# Mutating an antibody against lipopolysaccharide heptosyltransferase 1

The starting design is an antibody Fv that sits across helices and neighbouring loops of lipopolysaccharide heptosyltransferase 1 from Pasteurellaceae. Every structure and binding outcome described here is computed rather than measured.

Target, possibly a single domain: MIFFHSTTRDEKHWLEQEWKNLIEKMTALSVQIRLPWGNEKEKARAERLAQGKANVVVLPHLSLTDLAQQIAASQAVVSVDTGLAHLTAALDKPNITLYGATDPKLIGCYGKNQQYLFASNMAEISAEQVFSMLESRLNCCQ

Starting design: VH: EVQLVESGGGLVQPGGSLRLSCAASGFTFSDYNMVWVRQAPGKGLEWVAFINYKFGLKYYADTMKGRFTISRDNSKNTLYLQMNSLRAEDTAVYYCTRVDEDGIIMEVWGQGTLVTVSS VL: DIQMTQSPSSLSASVGDRVTITCSASSSVYDVYWYQQKPGKSPKPWIYRTSNLESGVPSRFSGSGSGTDFTLTISSLQPEDFATYYCQHYNGPRWTFGQGTKVEIK

In silico complex, binder last:
């Protein structure tokens, strides 16, 4: 799986503890997680998320072409509100996009494999909610 | 030594039921995800079912869904496969497997137990 | 659902021959895993994450590939290498196996 954990605005980020909680659930399901990054701040976040987790890989710096190959080979994506969620939708890969304080109907990705969680702020979205949506997808994967 | 030993295979009529057991020893059973894999005579490997060690989550191949139930009893170090509504195409050797700590490699395999579904 | 197709289904080769087995995925995957199974025995893990040999696997074995196309190669076939080899993909929590390639002595 790929987690797009970073975006340009701080209020659009999901809590690092919620990312860590989700990683614990994915680890228990034997899921490998790949973390891309575009700058040093994002790389540092990816490294904190991967710390002590053998199933979590901080990717090397990737071109857009290489990133598209990573998305194409993934089973699913979880992303914050970022331009990379639109690339995932264009590749028709299963994706859950997390929205805080922004109505996904106005900005969100569209497609048959695209899902979203919306709350009035990002702190209200829990790893449990994301996992429940992922689990329903894992059971219907075709 | 790490060991998995399957039992409960045998001859059963179509529409019948069987419960397979897998006795685990030599490791902390409750820390590992477990899988059933089957192999029809002269054919390839086919994944059957998966049970998660931490959350008790269960997943099945599409052809077994609704007919088979994977379960585990950590106090007995035993994995189970309840097979209902058996069909001739379920005839196979059934293997119990332990998945590695990183969660992808079926690193330990039992010797298998033969299930024959025939009228 | 990702299908894994192995080629050939079987082959005959002499001791010392170079043997190549292919595994094709129906869509792009990160990695494949290889298992060896001898007649009447359980499968054994053989190669993990495409190219890494399991402990005790002889260095004459190698794995390579990316995207949809993967290979297992035996540089100089030995008598103990006659077995069926399976490639496998994990699309968590689902395992998918190739149909197997039987390697026989000529």
């Amino acid at each position: 799986m790929i987690f797009f954990h970073s975006t340009t605005r701080d209020e659009k980020h999901w809590l690092e503890q919620e990312w860590k909680n989700l990683i614990e659930k994915m680890t228990a399901l034997s899921v490998q997680i790949r973390l891309p990054w575009g700058n040093e701040k994002e790389k540092a976040r990816a490294e904190r998320l991967a710390q002590g987790k053998a199933n979590v890989v901080v990717l090397p710096h990737l071109s857009l072409t290489d990133l598209a190959q990573q998305i194409a080979a993934s089973q699913a994506v979880v992303s914050v509100d970022t331009g990379l969620a639109h690339l995932t939708a264009a590749l028709d890969k299963p994706n859950i996009t997390l929205y805080g304080a922004t109505d996904p109907k106005l900005i969100g990705c569209y497609g048959k494999n695209q899902q979203y969680l919306f709350a009035s702020n990002m702190a209200e979205i829990s790893a449990e909610q994301v996992f429940s949506m992922l689990e329903s997808r894992l059971n219907c994967c075709q | 030594e790490v060991q998995l030993v399957e039992s409960g295979g045998g001859l059963v009529q179509p529409g019948g039921s069987l419960r397979l057991s897998c006795a685990a020893s030599g490791f902390t059973f409750s820390d590992y995800n477990m899988v059933w894999v089957r192999q029809a005579p002269g054919k390839g490997l086919e994944w059957v079912a998966f049970i998660n060690y931490k959350f008790g989550l269960k997943y099945y191949a599409d052809t077994m869904k609704g007919r088979f139930t994977i379960s585990r009893d950590n106090s007995k170090n035993t994995l189970y496969l309840q097979m209902n509504s058996l069909r001739a195409e379920d005839t196979a050797v059934y293997y119990c497997t332990r998945v590695d700590e990183d969660g992808i490699i079926m690193e330990v395999w039992g010797q298998g137990t033969l299930v024959t579904v025939s009228s | 659902d990702i299908q894994m197709t192995q080629s050939p289904s079987s082959l005959s080769a002499s001791v010392g021959d170079r043997v190549t087995i292919t595994c094709s995925a129906s869509s792009s995957v990160y990695d494949v895993y290889w298992y060896q199974q001898k007649p009447g025995k359980s499968p054994k893990p053989w190669i993990y994450r495409t190219s890494n040999l399991e402990s005790g696997v002889p260095s004459r074995f190698s794995g390579s590939g990316s995207g949809t196309d993967f290979t297992l190669t035996i540089s100089s076939l030995q008598p103990e290498d006659f077995a069926t080899y399976y490639c496998q993909h994990y699309n968590g929590p689902r395992w998918t196996f190739g149909q197997g390639t039987k390697v026989e002595i000529k």

Numbering runs sequentially along each chain. Heavy-chain CDR-H2 gathers around target A28 and L29 at the end of a helix, while CDR-H1 and CDR-H3 hydrogen-bond to target S30. Light-chain CDR-L1 covers a second patch around target R34 and A73.

## Heavy-chain D102F + light-chain R94Q

Heavy-chain D102 grazes target S30 and A54, and light-chain R94 brushes target L138, N139 and C141. Does replacing both charges enhance binding? No, predicted binding is diminished.

The mutant has no reliable pose, and such faint original contacts do not explain the loss.

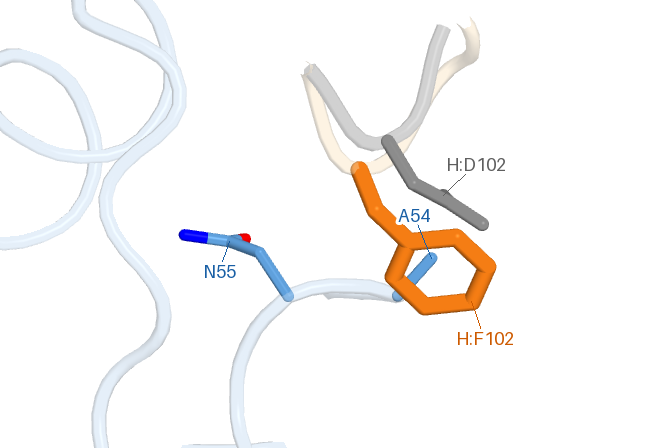
Heavy-chain D102F beside target A54 and N55, with the old side chain gray, the new one orange and target residues blue. Here and below, any dashes link polar atoms that lie close in one sampled model; the discussion ignores those that don't recur across predictions.

## Light-chain D31N

Light-chain D31 forms a salt bridge with target R34. Could asparagine weaken the interaction? Yes, it is predicted to.

The mutant cannot be placed with confidence. Asparagine is similar in size but neutral, so the negative charge probably matters.

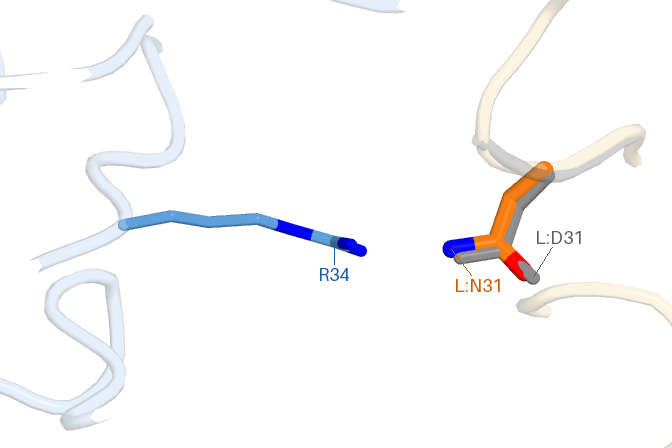
Light-chain D31N, overlaid on the reference pose, with target R34.

## Heavy-chain N33K + Y59T

Heavy-chain N33 hydrogen-bonds to target S30 and the A28 backbone. Heavy-chain Y59 rests against target L29 and N139 and hydrogen-bonds to E135. Does this mutant bind more tightly or more loosely than the reference? More loosely, by prediction.

Its contacts are uncertain. Both mutations may disrupt hydrogen bonds, and their effects cannot be separated.

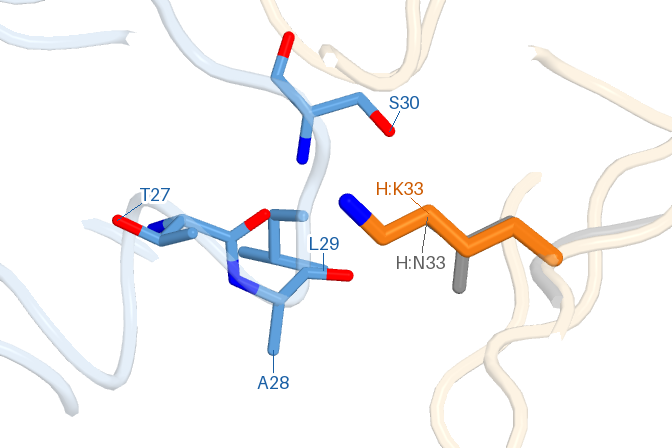
Heavy-chain N33K, overlaid on the reference pose, with target A28 and S30.

## Light-chain Y30R

Light-chain Y30 lies against target R34, Q70, A73 and S74 and hydrogen-bonds to the Q70 backbone. Is arginine positive, negative or null for predicted affinity? Negative, most likely.

No dependable pose emerges. Losing the ring plausibly costs packing, and target R34 may repel the added positive charge.

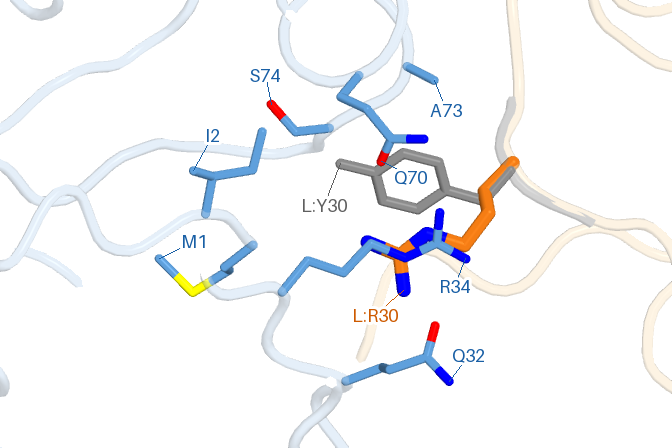
Light-chain Y30R, overlaid on the reference pose, with target R34, Q70 and A73.

## Heavy-chain F55W

Heavy-chain F55, in CDR-H2, touches target K25 and A28. Does tryptophan enhance binding? Yes, predicted binding is enhanced, and this mutant becomes the reference.

Tryptophan keeps both contacts and reaches target L29 and F131, suggesting that its larger ring covers more hydrophobic surface. Elsewhere, heavy-chain Y59 gains packing with target L138, heavy-chain D102 meets target A54, and light-chain Y90 hydrogen-bonds to the target S30 backbone. Heavy-chain K54 loses its salt bridge to target E24.

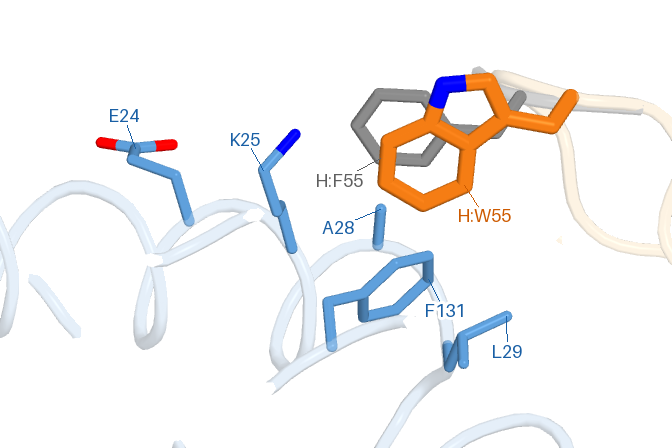
Heavy-chain F55W with target K25, A28, L29 and F131.

## Heavy-chain V99A

Heavy-chain V99, in CDR-H3, only skims target S30. Could alanine weaken the interaction? Yes, the predicted loss is large.

No trustworthy pose results, and the original contact does not account for this. Valine may instead support the shape of its loop.

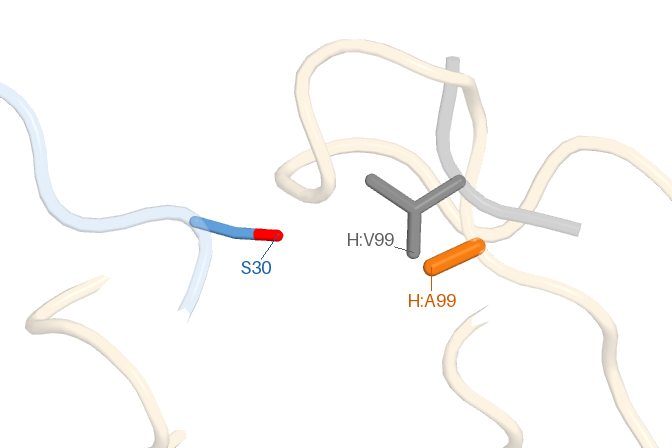
Heavy-chain V99A near target S30.

## Heavy-chain N33P + D102F

Heavy-chain N33 hydrogen-bonds to target A28 and S30, while heavy-chain D102 now leans on target A54. Is binding tighter or looser with proline and phenylalanine? It is predicted to be far looser.

The pose is unresolved. Proline lacks the side-chain amide and restricts the backbone, but D102F, present in an earlier losing pair, may also contribute.

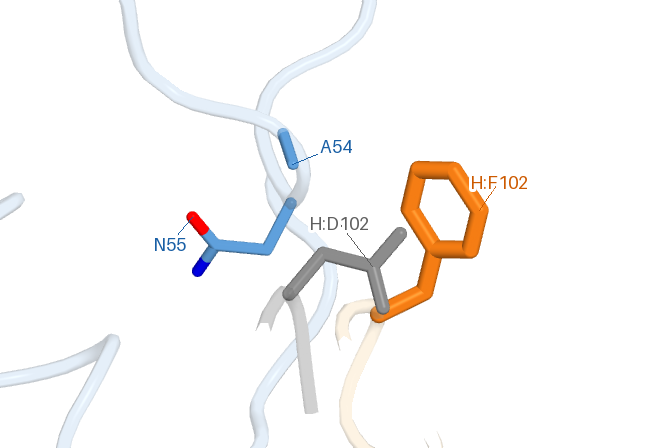
Heavy-chain D102F with target A54 and N55.

## Heavy-chain F50Y + light-chain Y30D

Heavy-chain F50 contacts target L29 and S30, and light-chain Y30 spans target R34, Q70, A73 and S74. Is this pair positive, negative or null for predicted affinity? Strongly negative, most likely.

The new contacts are unknown. Both charges tried at light-chain 30 accompany losses, hinting that the ring matters, although the hydroxyl added at heavy-chain 50 could also interfere.

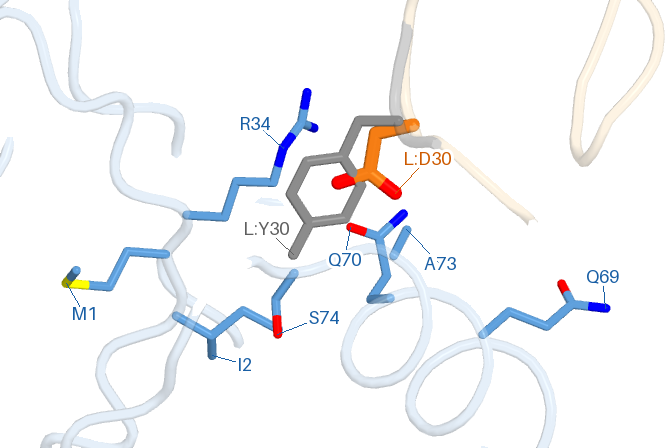
Light-chain Y30D, overlaid on the reference pose, with target R34, Q70 and S74.

## Heavy-chain N33W

The compact amide of heavy-chain N33 links target A28 and S30, where helix turns into loop. Does tryptophan enhance binding here? No, predicted binding is greatly diminished.

The mutant finds no convincing placement. A bulky ring probably crowds this site and cannot reproduce the two hydrogen bonds.

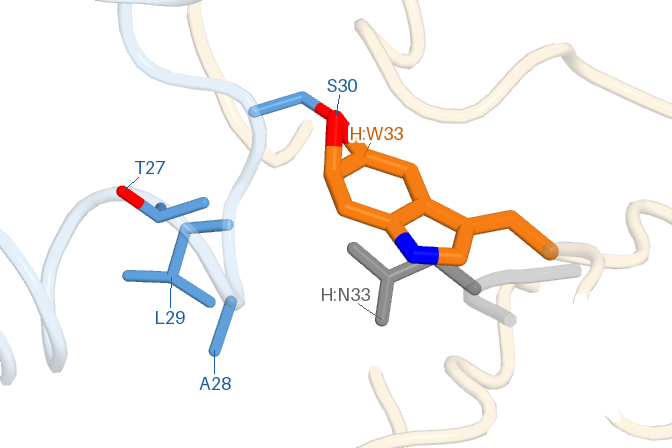
Heavy-chain N33W beside target T27 through S30.

## Heavy-chain K58Q + light-chain Y90N

Heavy-chain K58 scarcely reaches target N139. Light-chain Y90, in CDR-L3, presses against target S30 and Q32 and hydrogen-bonds to the S30 backbone. Could these mutations weaken the interaction? Unlikely; they are predicted to strengthen it, and both join F55W in the reference.

Heavy-chain Q58 stays peripheral, while light-chain N90 hydrogen-bonds through its backbone to target Q32. The smaller residue may let its loop settle against the target strand, but neither mutation is tested alone.

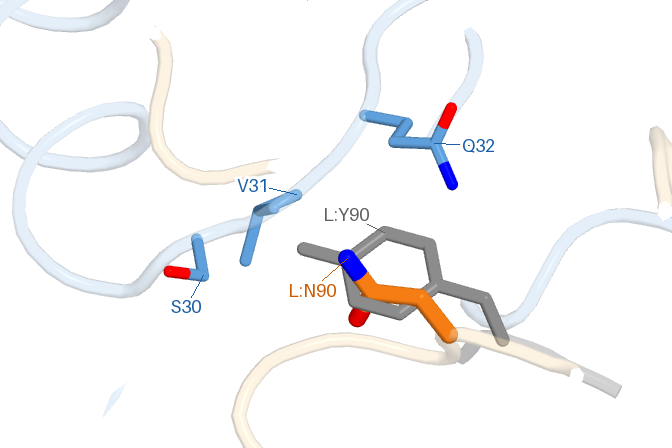
Light-chain Y90N with target S30, V31 and Q32.

## Light-chain P93G

Light-chain P93 sits against target L138. Does the glycine mutant bind more tightly or more loosely than the reference? More loosely, the prediction says.

Glycine forms a backbone-to-backbone hydrogen bond with target L29, and other contacts appear with target L29, S30 and A54. However, heavy-chain F50 loses target L29, and heavy-chain Y59 loses target E135 and L138. These losses and a more flexible loop may outweigh the gains.

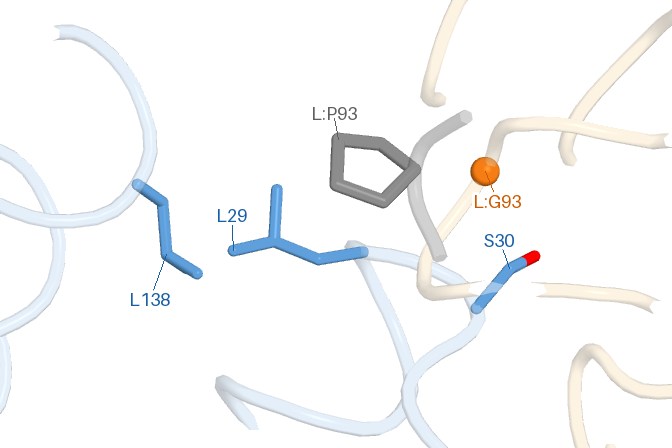
Light-chain P93G with target L29, S30 and L138.

## Heavy-chain Y59L

Heavy-chain Y59 hydrogen-bonds to target E135 and lies along L138 and N139. Is leucine positive, negative or null for predicted affinity? Negative, most likely.

Leucine retains only target N139, suggesting that this helix suits tyrosine's reach and hydroxyl. The loss comes even though heavy-chain W55 regains a contact with target L29 that the reference lacks, and light-chain R49 no longer sits near the similarly charged target R34.

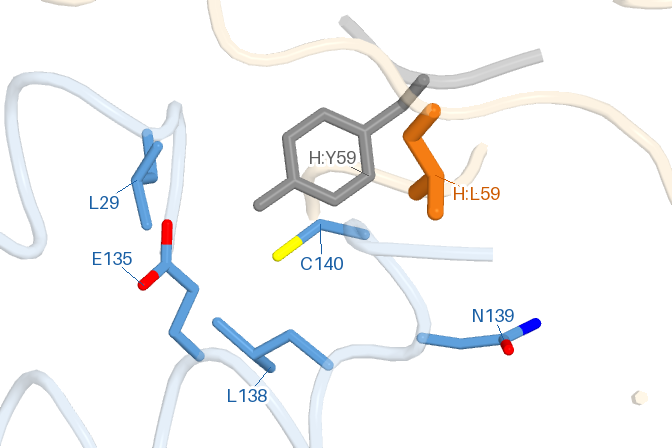
Heavy-chain Y59L with target E135, L138 and N139.

## Heavy-chain N33W + light-chain R49L

Heavy-chain N33 bridges target A28 and S30. Light-chain R49 hydrogen-bonds to the target A54 backbone but lies near positive target R34. Does this pair enhance binding? No, predicted binding falls sharply.

No reliable pose is found. N33W alone causes a large loss, so any benefit from relieving charge repulsion could be hidden.

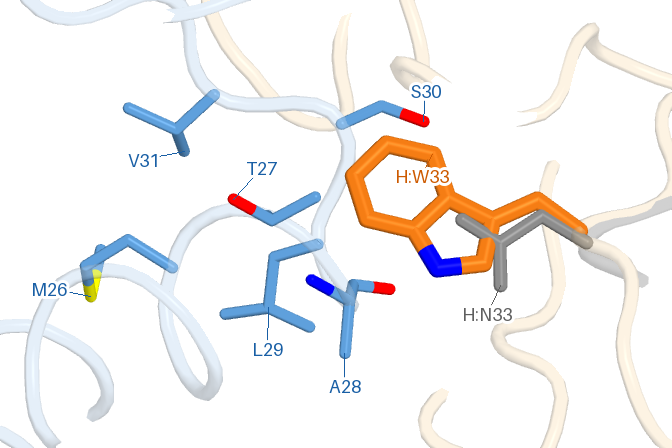
Heavy-chain N33W, overlaid on the reference pose, with target M26 through V31.

## Heavy-chain Y53F + light-chain Y33R

Heavy-chain Y53 touches target A28, and light-chain Y33 hydrogen-bonds to target Q32. Could these mutations weaken the interaction? Unlikely; it is predicted to stay similar, and neither is carried forward.

Phenylalanine keeps the contact with target A28, whereas arginine only grazes target Q32. The backbones of heavy-chain D102 and G103 now hydrogen-bond to that glutamine, and light-chain N90 replaces heavy-chain G103 as a partner of target S30. Some packing on target N55 and Q70 disappears, so gains and losses may cancel.

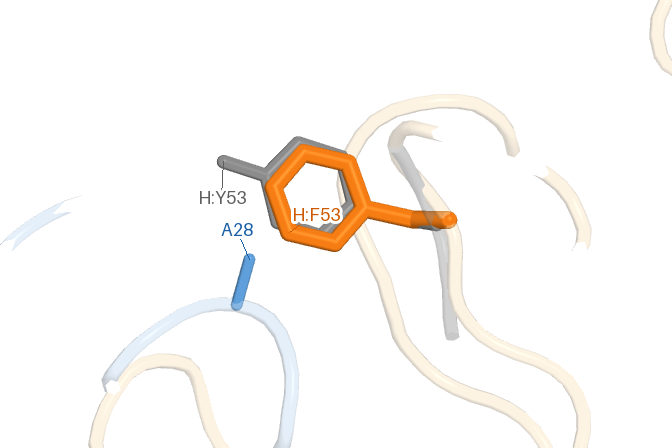
Heavy-chain Y53F beside target A28.

## Heavy-chain I104V + light-chain Y30R

Heavy-chain I104 contacts target A54 and N55, and light-chain Y30 still covers target R34, Q70, A73 and S74. Is binding tighter or looser with valine and arginine? Far looser, by prediction.

The mutant's placement is uncertain. Y30R is unfavourable alone in the starting design and probably contributes here; the shorter valine may also give up packing.

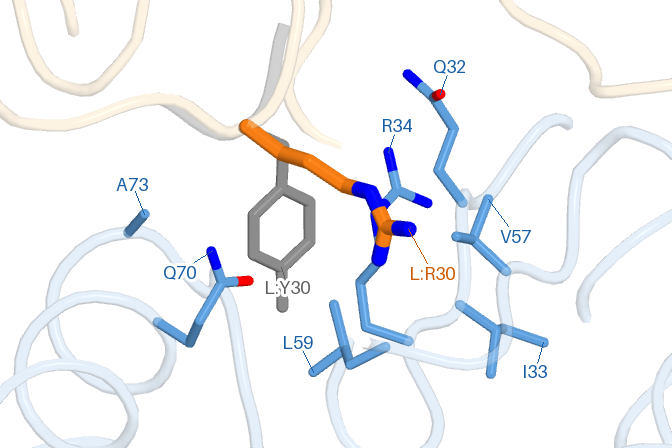
Light-chain Y30R, overlaid on the reference pose, with target R34, Q70 and A73.

## Heavy-chain F55W + K58Q + light-chain Y90N

The best design overall carries these three mutations. It is predicted to bind far better than the starting design, with moderate confidence in the modelled interface.

Final design: VH: EVQLVESGGGLVQPGGSLRLSCAASGFTFSDYNMVWVRQAPGKGLEWVAFINYKWGLQYYADTMKGRFTISRDNSKNTLYLQMNSLRAEDTAVYYCTRVDEDGIIMEVWGQGTLVTVSS VL: DIQMTQSPSSLSASVGDRVTITCSASSSVYDVYWYQQKPGKSPKPWIYRTSNLESGVPSRFSGSGSGTDFTLTISSLQPEDFATYYCQHNNGPRWTFGQGTKVEIK

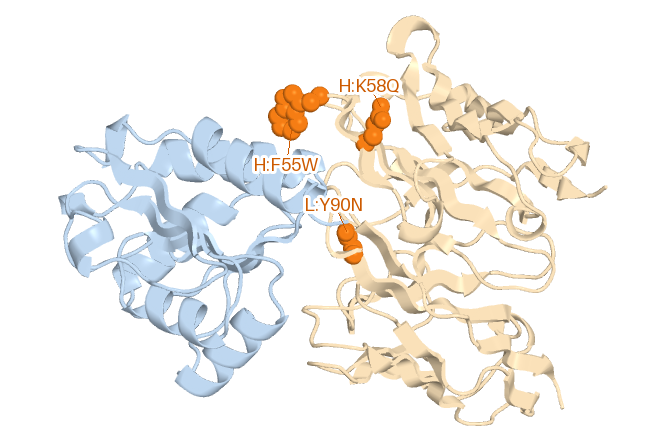
The final complex, with the target pale blue, the binder pale orange and the mutated side chains as orange spheres.

## What this target wants from a binder

Around target K25, A28, L29 and F131, the predictions favour aromatic packing, especially tryptophan at heavy-chain 55, alongside the rings at heavy-chain 50 and 53. They favour a compact asparagine at heavy-chain 33 for target A28 and S30, and tyrosine at heavy-chain 59 for target E135 and L138.

Near target R34, they favour tyrosine at light-chain 30 and a negative charge at light-chain 31. Light-chain N90, facing target Q32, is supported only in combination with heavy-chain Q58.

The predictions argue against bulk at heavy-chain 33, arginine at light-chain 30, and neutralising light-chain D31. They also discourage trimming heavy-chain V99 or light-chain P93, which touch little of the target but may hold their loops in shape.